User: What is the target?

Reply: It is a tRNA intron endonuclease catalytic domain-containing protein from Candidatus Marsarchaeota, possibly just one domain of it.

User: Here is the target sequence: MSSTLKDFWSIYSIYADLTDQGKKVAYDDELGCILQIKGEKRGYVPLSYDRPLTLKALVEKAKKLEELGWIAVLAIVDEHGTVTYYSVNTRPPSLELLN

And the starting nanobody, numbered sequentially along its chain: EVQLVESGGGLVQPGGSLRLSCAASGFTFSNSLMAWFRQAPGKEREGVSGIFVDGDFTYYADSVKGRFTISSDNAKNTVYLQMNSLRPEDTAVYYCARLDIRKDESGRYRKKVYWGKGTLVTVSS

The predicted pose of the binder on its target:
């Protein structure tokens, strides 16, 4: 229950860090992700050091972002508020790559 | 000085509605993350909802989704919480908060929360 507000602090930390980098972003509550609305279509999945997602939940969210055309990026917020970013790719190579 | 003044609490029967207001002063309202928290007797203070005043999002705890709506009137420096379909479990003191995250000189983000005095909501027959 109160864990949704720990996610809220993580979301705010990520939003502030991305804005400091000059990125234009918005939060999508239905997806639970921060979406880059100009430039590259990156979708940031927030994680907090004290509230991890299960691997299943992470993969499901990343697949949903990729289905919608977003590059899935994991954004991890440590106990000091520092954000680290990792690109996540859930798609295997396709036969199109062989042509 | 940052001041947050809540109003609109009271006694209401289950299924009823209340609208809370939080008048803010002493800081720049733009780019503010404003939130409502609540604390029932003997329980930890828990988050209810948040709004990014100049942003494109609102946030709700799962227990209140579909029943509560947060909004702001930026011209009045005021945040609202519309509470519908109230339940006895919603009984608590409701606090307005400003959540402030600032990057310090070392490049780390630090959290600071400014709290209002609270307004009591009682849901009882």
């Amino acid at each position: 229950m109160s864990s949704t507000l720990k996610d809220f602090w993580s979301i705010y930390s990520i939003y502030a860090d991305l804005t400091d980098q000059g990125k234009k972003v918005a939060y999508d509550d239905e997806l639970g992700c921060i979406l880059q609305i100009k430039g590259e279509k990156r979708g940031y999945v927030p994680l907090s050091y004290d509230r991890p997602l299960t691997l299943k939940a992470l993969v499901e969210k990343a697949k949903k972002l990729e289905e919608l055309g977003w590059i899935a990026v994991l954004a991890i917020v440590d106990e000091h508020g520092t954000v680290t970013y990792y690109s996540v790719n859930t798609r295997p190579p396709s036969l199109e790559l062989l042509n | 000085e940052v001041q947050l003044v809540e109003s609109g609490g009271g006694l209401v029967q289950p299924g009823g509605s209340l609208r809370l207001s939080c008048a803010a002063s002493g800081f720049t309202f733009s780019n503010s993350l404003m939130a409502w928290f609540r604390q029932a007797p003997g329980k930890e203070r828990e988050g209810v909802s948040g709004i990014f005043v100049d942003g494109d999002f609102t946030y709700y705890a799962d227990s209140v989704k579909g029943r509560f709506t947060i909004s702001s009137d930026n011209a009045k420096n005021t945040v609202y919480l519309q509470m519908n379909s109230l339940r006895p479990e919603d009984t608590a003191v409701y606090y307005c908060a400003r959540l402030d995250i600032r990057k310090d000189e070392s490049g780390r983000y630090r959290k600071k929360v400014y709290w209002g005095k609270g307004t009591l909501v009682t849901v009882s027959s």

Where is the site?

Reply: It centers on the target's N-terminal helical stretch, including Leu5, Phe8, Trp9, Ile11, Tyr12 and Tyr15, flanked by strand and loop residues around Tyr27 and His80. All structures and outcomes here are computed, so experiments could show something different. The starting nanobody has no reliable pose, so its contacts are unknown.

User: The first round swaps a CDR2 glycine. What does G50R do to affinity?

Reply: It lowers predicted affinity, and the pose stays uncertain. A long, charged side chain may not fit here, but there are no contacts to confirm that.

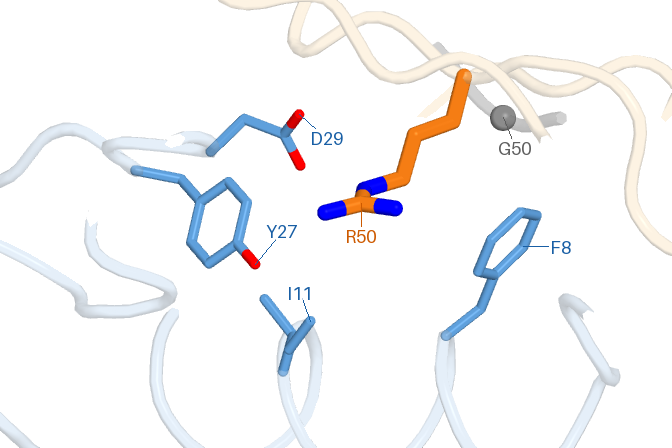
G50R near target Phe8, Ile11, Tyr27 and Asp29, with the old residue gray, the new orange and the target blue. Throughout, dashed lines are the polar contacts of just the one model drawn; some don't hold up in repeat predictions, and the text doesn't count them.

User: Are L99W, R108H and K111I, together in CDR3, neutral for binding?

Reply: No, they are predicted to be detrimental. No clear pose emerges, and no single swap can be blamed.

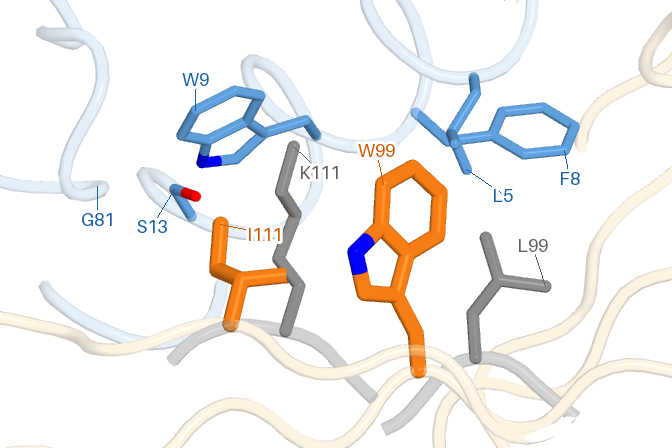
L99W and K111I with target Leu5, Phe8, Trp9, Ser13 and Gly81.

User: Real talk, is K103R in CDR3 bad news?

Reply: No, the prediction is neutral. It keeps the positive charge and leaves the pose unresolved. The starting sequence remains the working design.

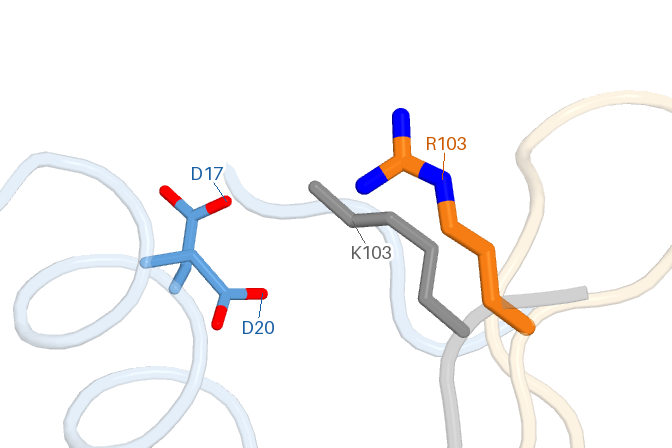
K103R with target Asp17 and Asp20.

User: What do F52I and F57L in CDR2, plus Y109F in CDR3, do to affinity?

Reply: Nothing meaningful; predicted affinity holds steady, and they are set aside. With the pose still unsettled, this says little about those positions.

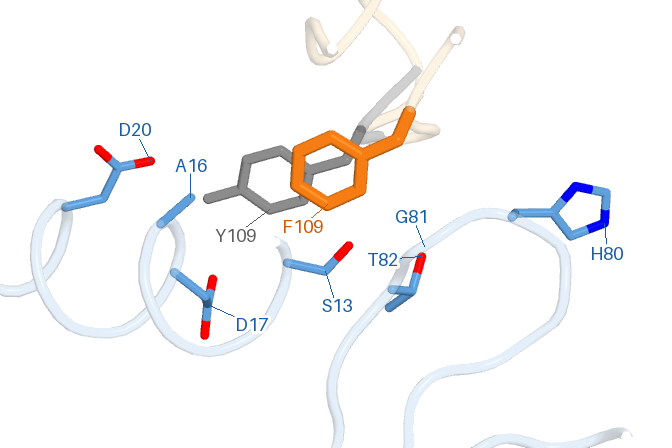
Y109F with target Ser13, Ala16, Asp17, Asp20, His80 and Gly81.

User: Is I101R, replacing a CDR3 isoleucine, a neutral change?

Reply: No, it is predicted to be beneficial, and it joins the working design. A credible pose appears. Arg101 lies against target Trp9, Tyr12 and Ser13, forms salt bridges with Asp17 and Asp20, and hydrogen-bonds to the Gly81 backbone. Arginine probably suits this spot because its long stem can rest on aromatic rings while its charged tip reaches polar partners.

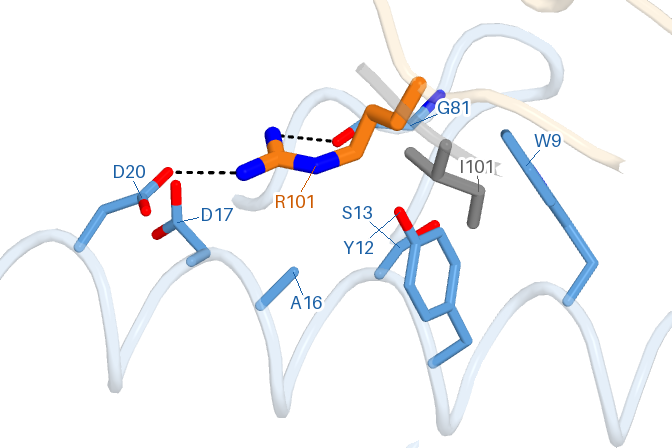
I101R with target Trp9, Tyr12, Ser13, Asp17, Asp20 and Gly81.

User: Binder Leu33, in CDR1, now touches target Phe8, Trp9 and Tyr12, and binder Gly55 grazes target Tyr15. Are L33T, G55M and R101S together bad news?

Reply: Yes, predicted binding suffers, and the pose becomes unreliable. Losing arginine's reach or leucine's hydrophobic surface could explain it, though methionine may contribute too.

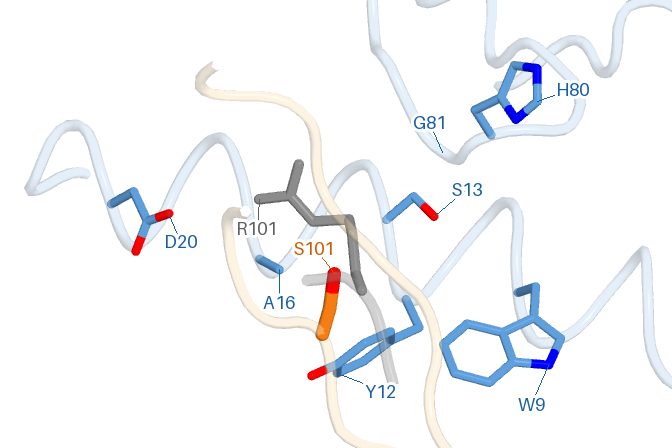
R101S with target Trp9, Tyr12, Ser13, Asp20 and Gly81.

User: What does R101K do to affinity? It keeps the charge that binder Arg101 presents to target Asp17 and Asp20.

Reply: It lowers predicted affinity. Lys101 still touches target Trp9 and Tyr12 and hydrogen-bonds to Ser13 and the Gly81 backbone, but the salt bridges go. Binder Leu33 and Phe57 also lose target Phe8. Charge alone seems insufficient; arginine's broad, flat guanidinium group may matter.

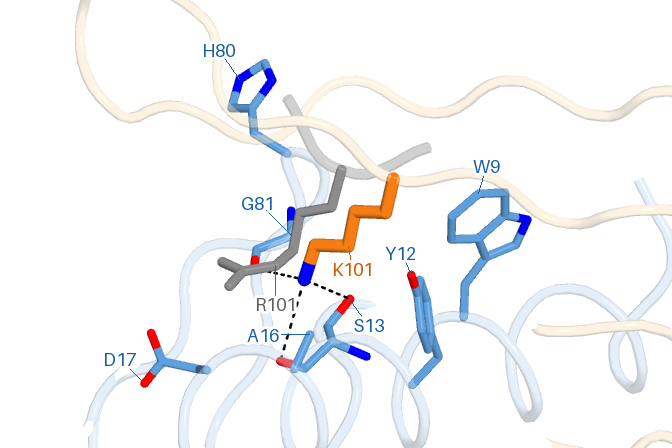
R101K with target Trp9, Tyr12, Ser13, Asp17 and Gly81.

User: Binder Tyr59, in CDR2, rests on target Thr4 and Phe8. Is Y59D neutral?

Reply: Yes, it is predicted to be neutral, and tyrosine stays. Asp59 keeps the contact with target Phe8 and loses Thr4, suggesting the ring contributes little in this pose.

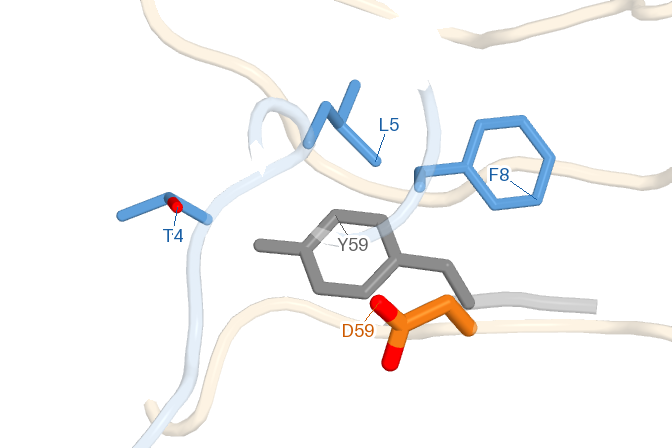
Y59D with target Thr4, Leu5 and Phe8.

User: Binder Phe52 sits against target Tyr12 and Tyr15. Is F52I by itself bad news?

Reply: No, it is neutral news in the prediction, and phenylalanine stays. Ile52 reaches target Tyr12 but not Tyr15, so a smaller hydrophobic group appears adequate here.

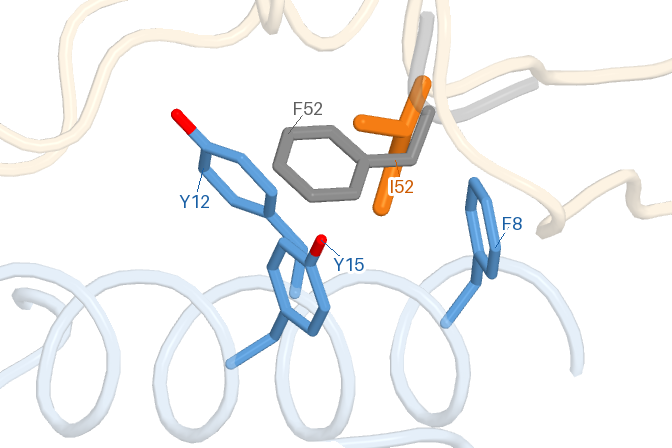
F52I with target Phe8, Tyr12 and Tyr15.

User: What do L33D, Y59E and R110N do together? Binder Leu33 covers target Phe8, Trp9 and Tyr12, binder Tyr59 meets target Thr4 and Phe8, and binder Arg110 touches target His80.

Reply: They lower predicted affinity sharply, leaving no trustworthy pose. Asp33 is a plausible culprit, since burying a charge against aromatic rings is costly and an acid at binder position 59 was tolerated earlier. The swaps are not separated, though.

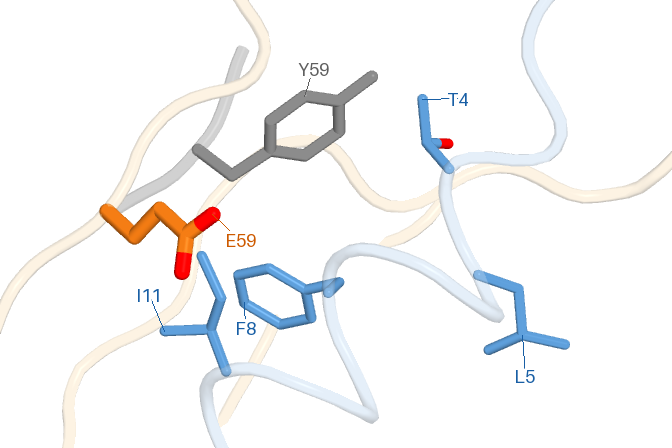
Y59E with target Thr4, Leu5, Phe8 and Ile11.

User: Is R101H neutral? Binder Arg101 spans from target Trp9 to Asp20 and the Gly81 backbone.

Reply: No, it is predicted to be detrimental. His101 touches target Tyr12 and Ser13, with a backbone hydrogen bond to Tyr12, but loses the salt bridges and the Gly81 bond. Binder Leu99 gains target Phe8 while binder Leu33 and Phe57 lose it. Histidine is probably too short, and it is usually uncharged.

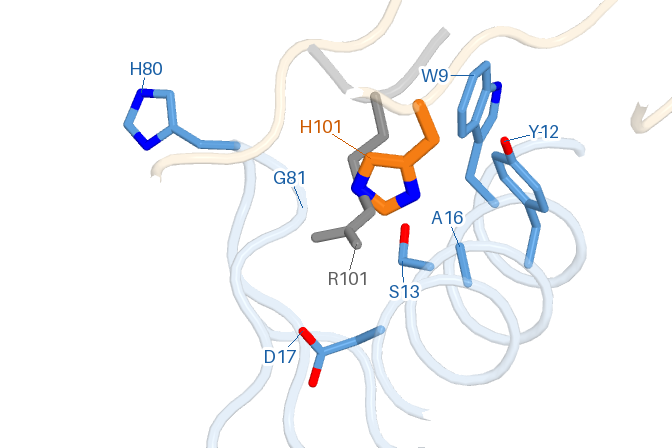
R101H with target Trp9, Tyr12, Ser13, Asp17 and Gly81.

User: Binder Gly50 just brushes target Phe8. Is G50D bad news?

Reply: Yes, predicted binding suffers, and the pose is no longer dependable. Both charges have now fared worse here, which suggests little room, or a dislike of charge, beside that ring.

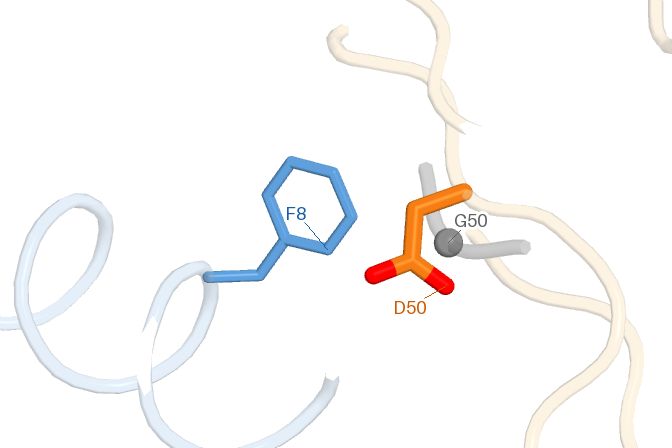
G50D beside target Phe8.

User: What does L33F do to affinity? Binder Leu33 lies on target Phe8, Trp9 and Tyr12.

Reply: It raises predicted affinity greatly and enters the working design. The pose shifts, with Phe33 against target Phe8 and Tyr12. Binder Phe37 picks up target Phe8, while binder Phe57 leaves that ring and gains target Ala26 and Ile34. Binder Arg101 gives up its salt bridge to target Asp17. The added ring likely fits the aromatic surface better, and the reseating may supply part of the gain.

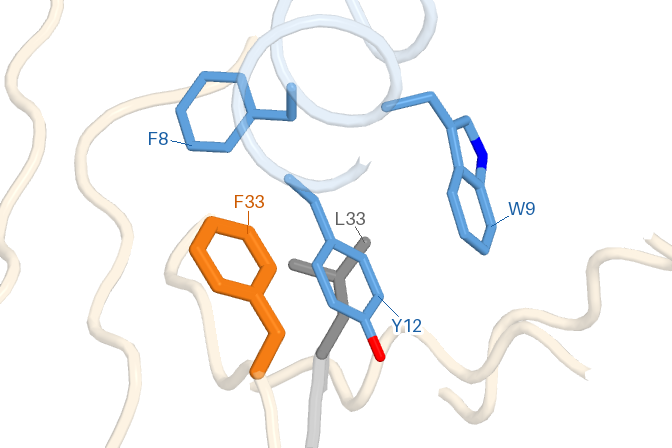
L33F with target Phe8, Trp9 and Tyr12.

User: Binder Lys111 leans on target Trp9. Is K111Q neutral?

Reply: Yes, neutral as modelled, so it is not adopted this round. Gln111 makes the same contact, suggesting that the charge is dispensable.

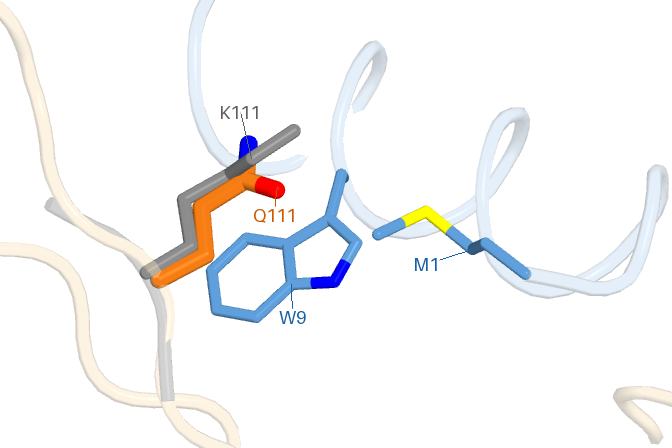
K111Q with target Met1 and Trp9.

User: Is K111Q combined with F57L and T58I bad news? Binder Phe57 contacts target Ile11, Tyr15, Ala26, Tyr27 and Ile34, binder Thr58 skims target Tyr27, and binder Lys111 still meets target Trp9.

Reply: No, good news: predicted binding rises, and all three join the working design. Leu57 keeps target Ile11, Tyr15 and Tyr27, Ile58 skims Tyr27 and Asp29, and Gln111 stays on Trp9. New backbone hydrogen bonds link binder Gly47 to target Thr4 and binder Asp56 to target Tyr15, and Asp56 also settles against target Ala26. Binder Lys65 loses its packing on target Asp29. Since K111Q alone was neutral, the CDR2 pair may let the loop sit closer, but neither swap can take individual credit.

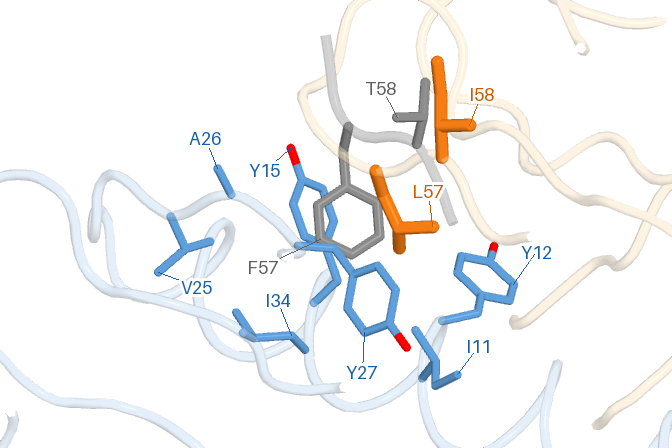
F57L and T58I with target Ile11, Tyr15, Ala26, Tyr27 and Ile34.

User: Binder Asp100 has only glancing contact with target Trp9 and Tyr12. What does D100T do to affinity?

Reply: It lowers predicted affinity. Thr100 touches those rings just as lightly, but its neighbors are disturbed. Binder Leu99 loses target Leu5, and binder Arg101 loses its hydrogen bonds to target Ser13 and the Gly81 backbone. Aspartate may hold CDR3 in shape.

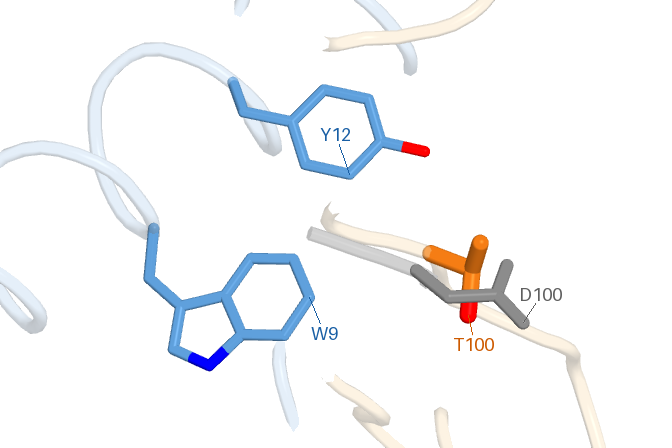
D100T with target Trp9 and Tyr12.

User: Binder Arg101 now rests on target Tyr12 and Ser13 and hydrogen-bonds to Ser13 and the Gly81 backbone. Is R101N neutral?

Reply: No, it is predicted to be strongly detrimental. Asn101 touches target Trp9 and Tyr12 but makes no such hydrogen bonds. Farther away, binder Gly47 and Asp56 lose backbone bonds to target Thr4 and Tyr27, and binder Lys65 loses a salt bridge to target Asp29. A new salt bridge from binder Asp56 to target Lys24 does not compensate. Arginine's reach and hydrogen bonding seem to steady the whole pose, even without its earlier salt bridges.

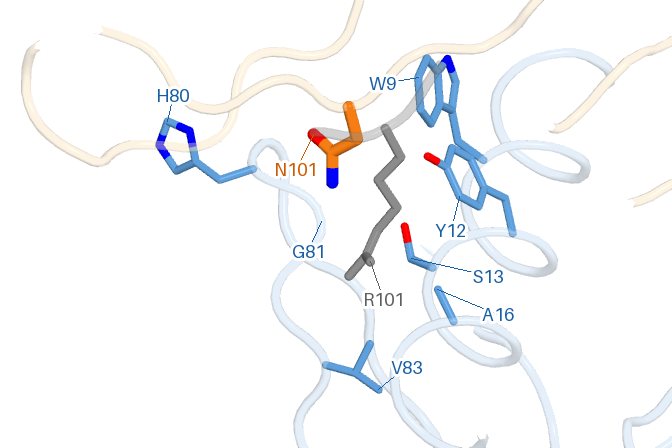
R101N with target Trp9, Tyr12, Ser13, His80 and Gly81.

User: Binder Ile58 only grazes target Tyr27 and Asp29. Is I58L bad news?

Reply: No, the predicted effect is neutral, and isoleucine stays. Leu58 is just as peripheral, so the branching probably matters little.

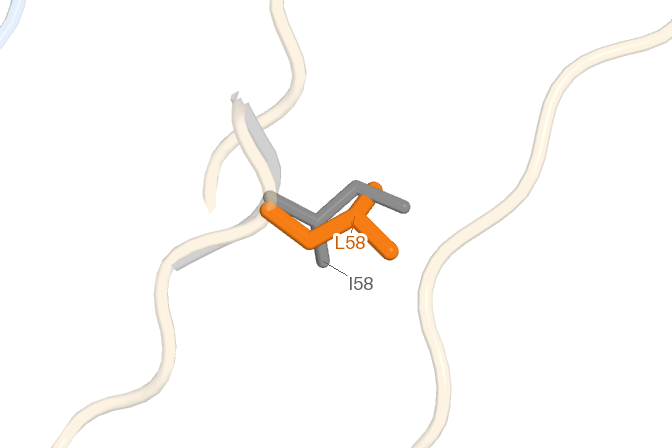
I58L, with no target residue close enough to be drawn.

User: Which design comes out best overall?

Reply: The working design carrying L33F, F57L, T58I, I101R and K111Q. It has a confidently modelled interface and is predicted to bind far better than the start.

Its sequence is: EVQLVESGGGLVQPGGSLRLSCAASGFTFSNSFMAWFRQAPGKEREGVSGIFVDGDLIYYADSVKGRFTISSDNAKNTVYLQMNSLRPEDTAVYYCARLDRRKDESGRYRQKVYWGKGTLVTVSS

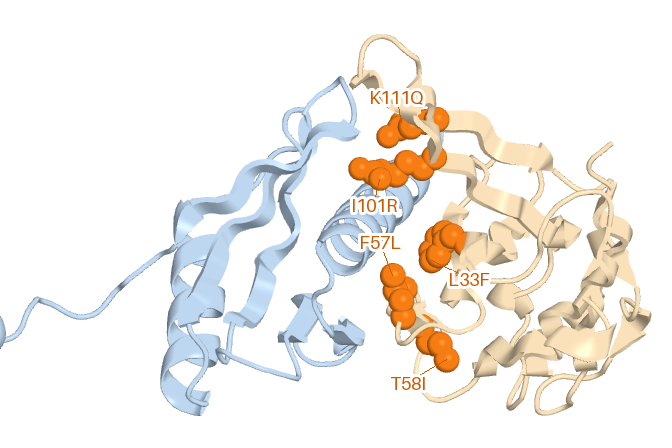
The final complex, with the target pale blue, the binder pale orange and the side chains that differ from the start as orange spheres.

User: So what does this target want from a binder?

Reply: The predictions favor hydrophobic cover for its aromatic helix face, with polar anchors around it. Binder Phe33 meets target Phe8 and Tyr12, where an aromatic ring does much better than leucine. Binder Ala35, Phe37, Leu99 and Val113 extend that cover over target Leu5, Phe8 and Trp9. In CDR2, Phe52, Leu57 and Tyr59 together cover target Ile11, Tyr12, Tyr15 and Tyr27.

At binder position 101 they favor arginine, reaching target Ser13 and the Gly81 backbone, with Asp100 beside it as likely loop support. Around the rim, binder Arg45, Gly47, Asp56 and Tyr109 make backbone hydrogen bonds to target Ser2, Thr4, Tyr27 and His80, respectively, and binder Lys65 pairs with target Asp29. Binder positions 58 and 111 tolerate similar side chains, and 52 and 59 accepted smaller ones before the pose shifted.

The predictions argue against replacing binder Arg101, even with lysine, against threonine in place of Asp100, and against a charged side chain in place of Gly50. Small polar or acidic residues at binder position 33 also look unfavorable, though they appear only alongside other swaps.